Sequence variants of a minibinder against divinyl protochlorophyllide a 8-vinyl-reductase

The target was divinyl protochlorophyllide a 8-vinyl-reductase from Paracoccaceae.

Target sequence: MSDHGATDAGGDVARIGPNAILQLIPVLDDVLGRAGRDALFAAADVPVPGPDSGMLPQDQIARLHVQVRRDHPAQAPEMMRRAGLATGDYILANRIPGFAQTIIKLLPPALGARVLSAAIAKHSWTFAGSGVFTIVARAPLTFSIAANPVVALDRAAAPICDWHAAVFECLFTTLVWRQGVEVTETACCAAGAPACIFELRPRAATRPQG

Starting binder sequence: GEIDWEEFQKIYDKDKSAMIEALHKSLKEYLLEFLPEYFEGWSEEEIEAFFEKRKQQLVEWAKNGEL

All structures and binding effects below were computed, not measured, and would need confirming by experiment.

Candidate 1. The binder variant with L31->F, Y38->D and K63->F, modelled in complex with the target, seemed to bind more weakly than the starting design. The changes enlarged a helix 2 side chain, made a loop residue acidic and removed a charge from helix 3. Neither design could be placed reliably on the target, so contacts offered no explanation. The starting design remained the incumbent.

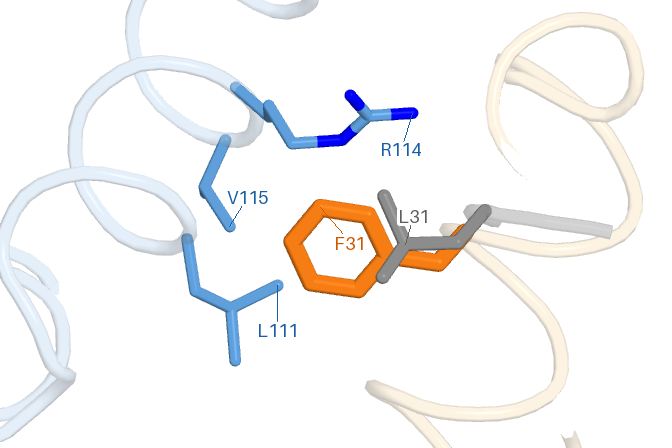
L31->F near target L111, R114 and V115, with the old binder laid onto the new pose (old side chain gray, new one orange, target residues blue). The close-ups each come from a single predicted structure, whose polar contacts are dashed; the text goes by what most predictions agree on, which may be fewer bonds.

Candidate 2. The predicted effect of F8->L was that binding became neither stronger nor weaker. This helix 1 position of the binder lost its ring but stayed hydrophobic. The binding mode remained uncertain, and the change was not kept.

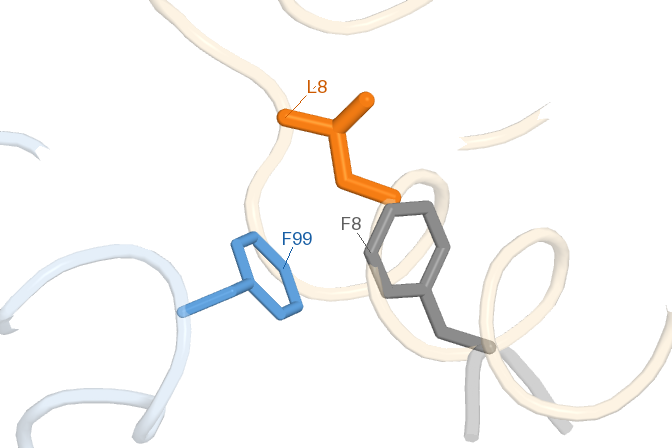
F8->L beside target F99, with the old binder laid onto the new pose.

Candidate 3. With L27->K, L31->I and F50->A present, the binder's hold on the target was predicted to loosen. A new charge on helix 2 or the loss of a ring from helix 3 may have eroded a hydrophobic surface, but there was no dependable pose in which to check. The incumbent stayed.

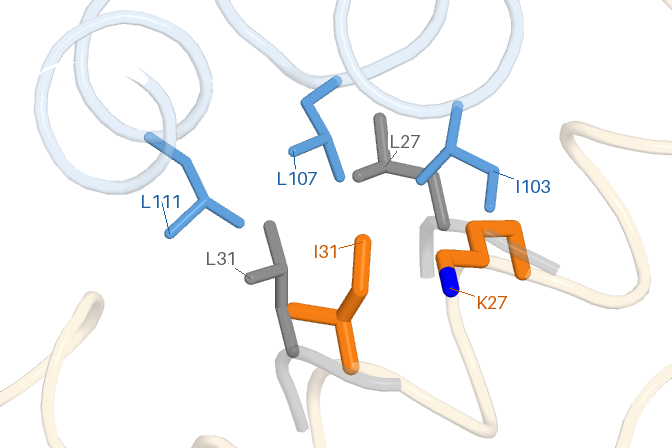
L31->I and L27->K near target I103, L107 and L111, with the old binder laid onto the new pose.

Candidate 4. The computed consequence of L35->A was greatly strengthened binding. The binder now took up a defined position, with its loop residue A35 grazing target L111 and R114. Such light contact suggested that the benefit came from removing bulk, perhaps letting the loop settle against the target helix. This candidate became the incumbent.

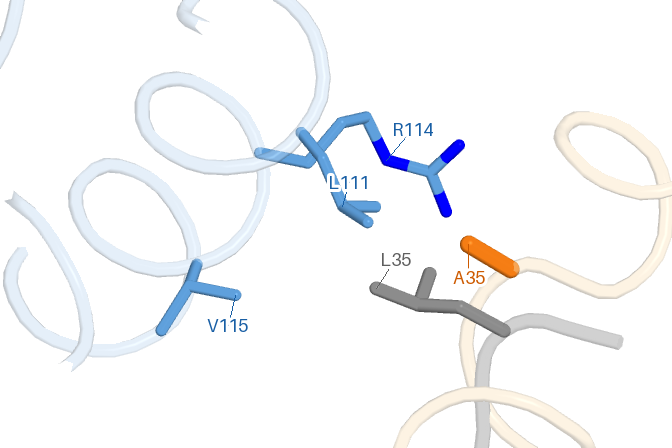
L35->A with target L111, R114 and V115.

Candidate 5. Modelled with the target, the R54->M variant appeared to be a weaker binder and was set aside. On binder helix 3, arginine had rested against target L106 and P108. Methionine met target L106 and L107 instead, while binder L31 lost its contact with that L107. Methionine may have disturbed the neighbouring packing, and it lacks arginine's hydrogen-bond donors.

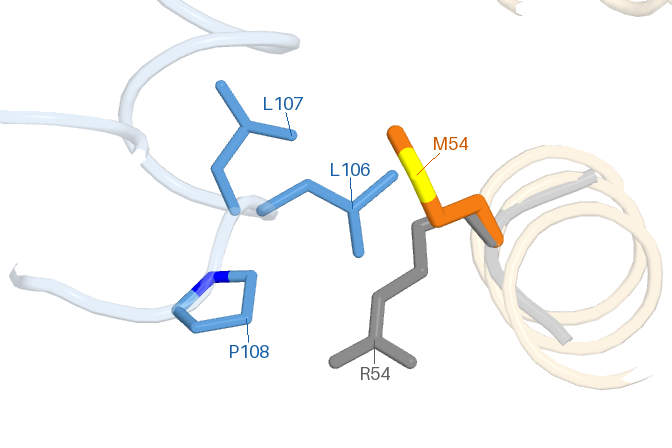
R54->M with target L106, L107 and P108.

Candidate 6. The expected effect of Q9->E was that binding stayed about the same. Both side chains lay against target F99 from binder helix 1, suggesting that this contact tolerated a charge on a residue of similar shape. The change was not adopted.

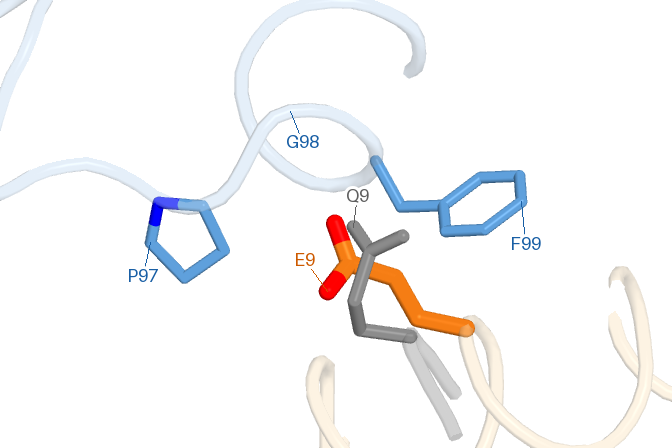
Q9->E with target P97, G98 and F99.

Candidate 7. Once Y12->R, E37->I and L67->V were introduced, the binder's predicted hold loosened sharply. In the incumbent, Y12 on helix 1 leaned on target F99, loop residue E37 formed a salt bridge with target R114, and the terminal L67 brushed target T102. The candidate had no reliable placement and was dropped. Losing the aromatic contact or the charge pair could have been responsible, but neither was tested alone.

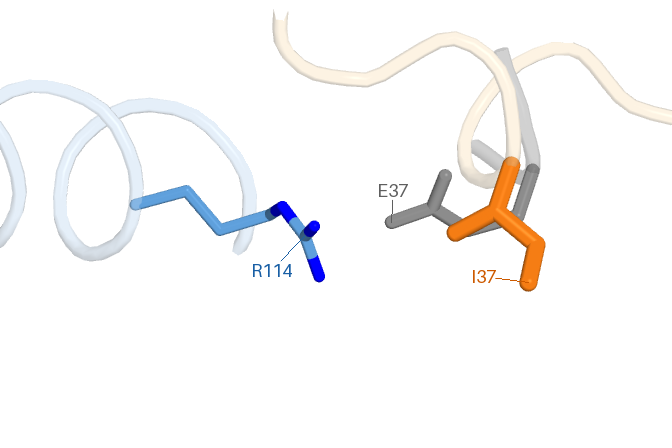
E37->I with target R114.

Candidate 8. The predicted consequence of W5->Y, M19->V and F34->Y was greatly weakened binding. Binder W5, on helix 1, had covered target P97, F99, A100 and I103. On binder helix 2, M19 had met target F99, while F34 lay along target R114, V115 and A118 and made a backbone hydrogen bond to that arginine. The candidate's pose was unresolved, possibly because smaller side chains left target F99 poorly covered. The incumbent was retained.

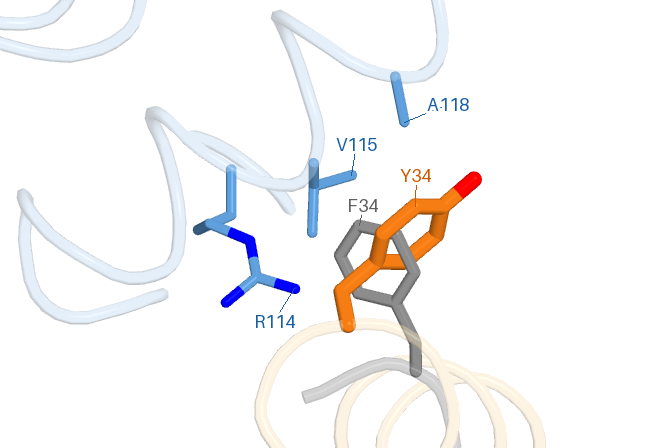
F34->Y near target R114, V115 and A118, with the variant laid onto the earlier design's pose.

Candidate 9. The F39->Q variant, as modelled, seemed a far weaker binder and was discarded. Binder loop residue F39 had made only glancing contact with target L111, yet with glutamine the complex lost its defined arrangement. The ring may have supported the loop's own hydrophobic packing in a way that a polar amide could not.

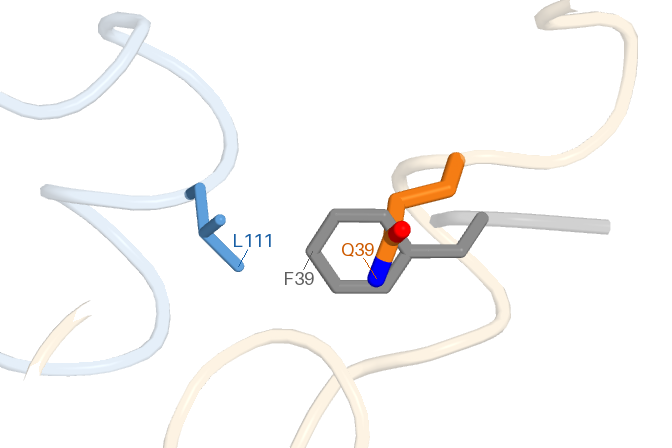
F39->Q with target L111.

Candidate 10. The computed effect of F8->L, H24->M and Y30->F was that binding became stronger. Binder positions 8 and 30 kept their light contacts with target F99 and V115, respectively. On helix 2, M24 just reached target L106, whereas histidine had made no lasting contact. Since F8->L had been neutral in the starting design, a less polar helix 2 was a plausible cause, although no single change could be credited. All three passed into the new incumbent.

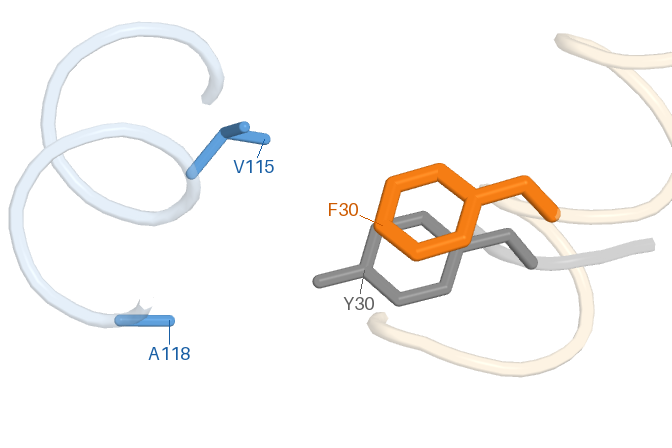
Y30->F with target V115 and A118.

Candidate 11. With M24->E in place, the binder's hold was expected to loosen greatly. Glutamate gave up methionine's slight contact with target L106, a loss that seemed too small to explain the result. Placing a negative charge beside a hydrophobic patch may have carried a further cost. Methionine was kept.

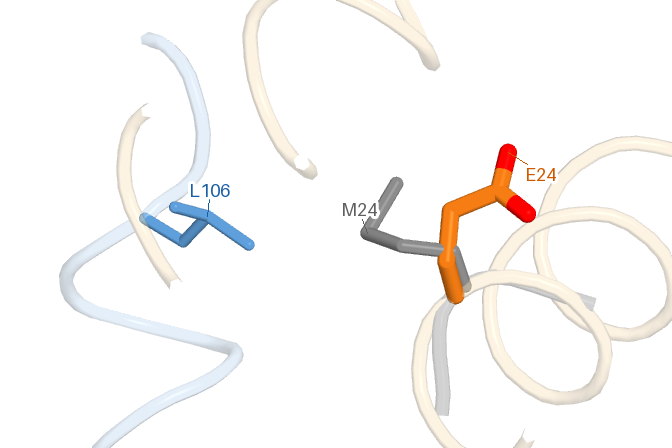
M24->E with target L106.

Candidate 12. The modelled consequence of F39->V was weakened binding, and the incumbent stood. Valine no longer reached target L111, and contacts shifted elsewhere. Binder L27 moved from target I103 to L107, which binder L31 released; binder F30 replaced F34 against target R114; and binder I3 met target V115. The shorter side chain may have altered how the whole binder sat.

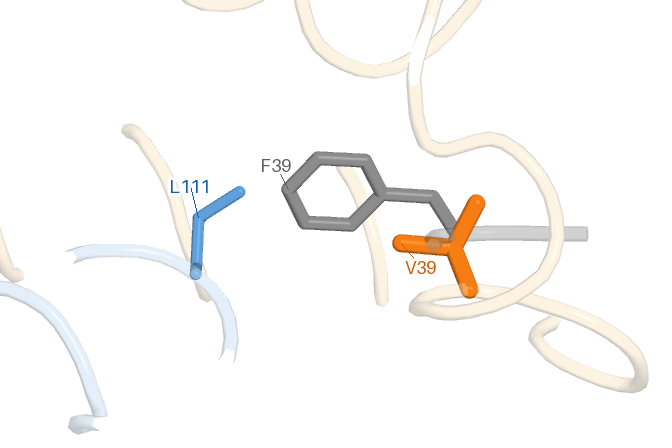
F39->V with target L111.

Candidate 13. The variant carrying E2->W, W5->L and F34->Y was seemingly a weaker binder in the modelled complex. Binder position 2, in the N-terminal loop, traded a salt bridge with target K122 for contact with target I103 and V115. Binder L5 kept only target F99 from tryptophan's broad footprint, and binder Y34 retained target R114 and A118 but lost V115. Reduced coverage at position 5 was one possible cause among these, and none of the changes was kept.

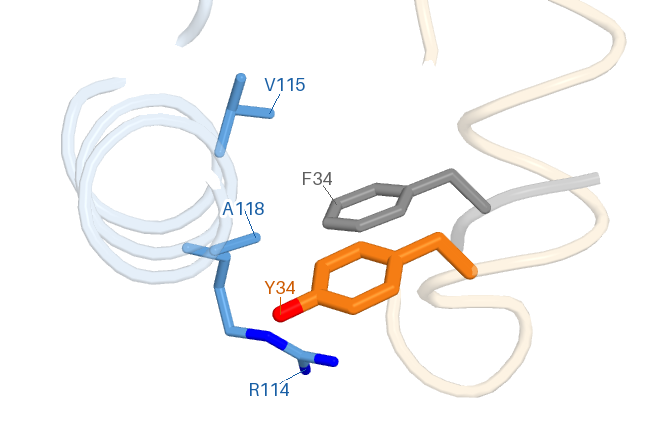
F34->Y with target R114, V115 and A118.

Candidate 14. The predicted effect of W61->L was that binding became much stronger. On binder helix 3, tryptophan had pressed against target T102, K105 and L106, whereas leucine only skimmed T102 and L106. Elsewhere, binder W5, L27 and F30 gained contacts with target V115, L107 and R114, respectively, while binder F34 ceased to lie against target R114, V115 and A118. The bulky indole may have propped the binder away from a better fit. This candidate became the incumbent.

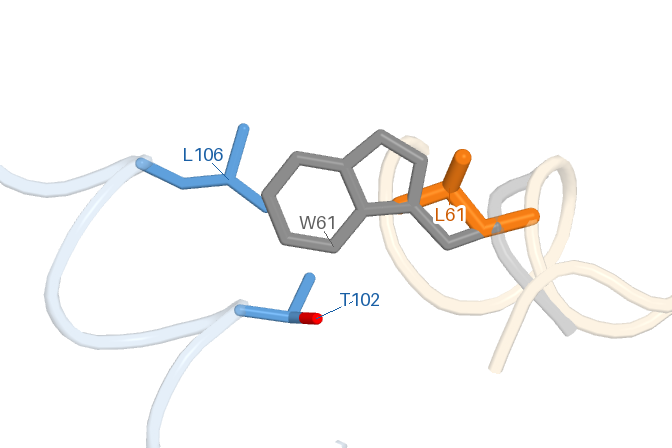
W61->L near target T102 and L106, with the old binder laid onto the new pose.

Candidate 15. When M24->V, F30->L and Q57->I were present, the computed hold on the target loosened. Binder position 24 lost its faint contact with target I103, while position 57 on helix 3 stayed against target L106. Binder F30 had spanned target R114, V115 and A118, but leucine merely grazed V115. Binder A35, Y38 and F39 also lost packing against target R114, A110 and L111, respectively, suggesting that smaller helix 2 side chains supported the adjoining loop less well. The incumbent was unchanged.

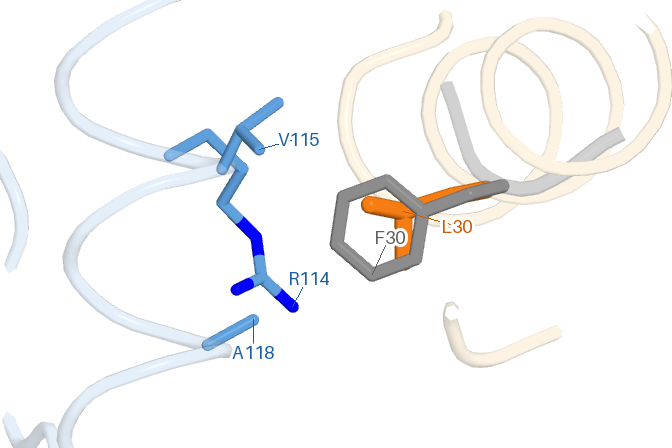
F30->L with target R114, V115 and A118.

Candidate 16. The expected consequence of F39->R was severely weakened binding. Arginine did not maintain the ring's contact with target L111, and binder L27, L31 and A35 parted from target I103, L107 and R114, respectively. New contacts from binder I3, F30 and R54 apparently did not compensate. Together with the glutamine and valine results, this suggested that position 39 needed both bulk and hydrophobicity. Phenylalanine was retained.

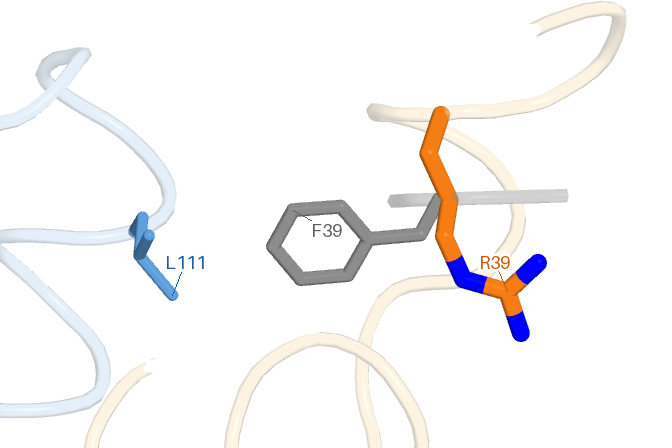
F39->R with target L111.

Candidate 17. Modelled on the target, the variant with E7->K, F34->N and A62->K seemed no different as a binder. Binder positions 7 and 62, on helices 1 and 3, had no persistent target contact before or after. Binder N34 preserved the backbone hydrogen bond to target R114, which presumably needed no ring. The changes were not carried forward.

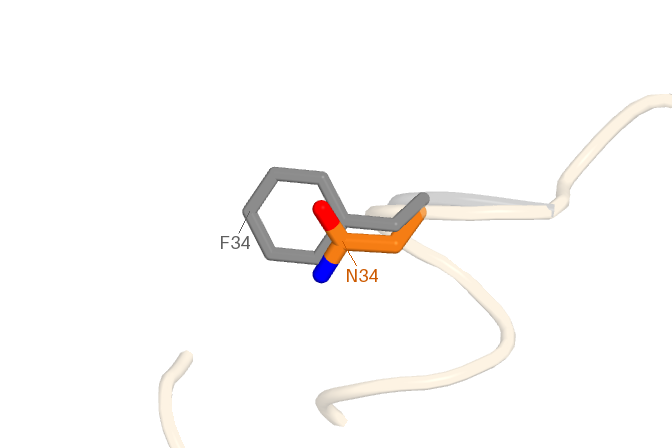
F34->N, with no target residue close enough to be drawn.

Candidate 18. The computed effect of E2->H was that binding neither strengthened nor weakened. In this incumbent, binder E2 only brushed target K122, and histidine made no stable contact, so there was probably little to lose. The change was not kept.

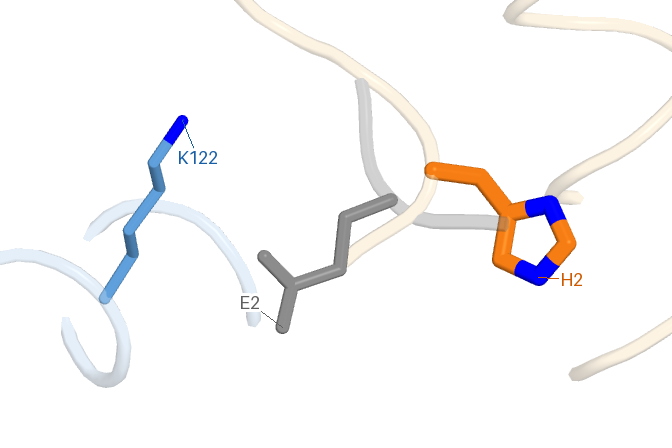
E2->H with target K122.

The best design overall was candidate 14, which carried F8->L, H24->M, Y30->F, L35->A and W61->L. It had a confidently modelled interface and was predicted to bind far better than the starting design.

Final binder sequence: GEIDWEELQKIYDKDKSAMIEALMKSLKEFLLEFAPEYFEGWSEEEIEAFFEKRKQQLVELAKNGEL

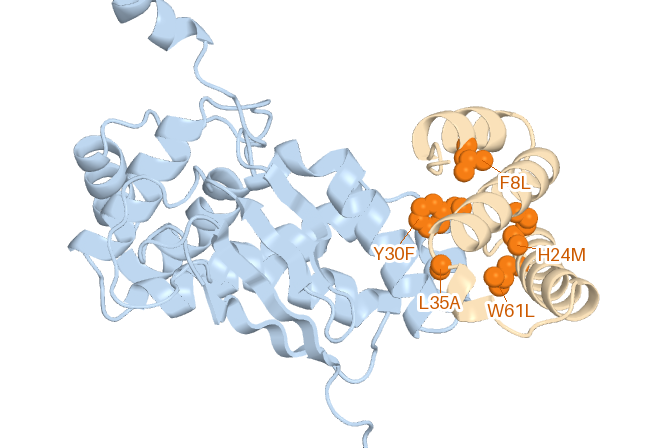
The whole final complex, with the target pale blue, the binder pale orange and the side chains that differ from the start as orange spheres.

The predictions favored a broad hydrophobic binder face over the target surface from F99 to A118. Binder W5, L8, Y12, M19 and L67 gathered around target F99, and binder L23, L27, L31, F50, Q57 and L58 covered target T102, I103, L106, L107, P108 and L111 between them. Aromatic rings at binder positions 30, 38 and 39 extended that cover to target A110, R114, V115 and A118. The polar links were a salt bridge from binder E37 and a backbone hydrogen bond from binder position 34, both to target R114, and a hydrogen bond from binder R54 to the backbone of target L106. Many of these roles rested on modelled contacts or grouped changes alone.

Single changes most directly favored a small residue at binder position 35, leucine over tryptophan at 61, phenylalanine at 39, arginine over methionine at 54, and methionine over glutamate at 24. Binder positions 2, 7, 9, 34 and 62 each tolerated a polar or charged replacement in the design where it was tried. The predictions disfavored excess bulk at 35 and 61, a negative charge at 24, a smaller or polar side chain at 39 and, less certainly, shrinking the aromatics at 5 and 30 or removing the acid at 37.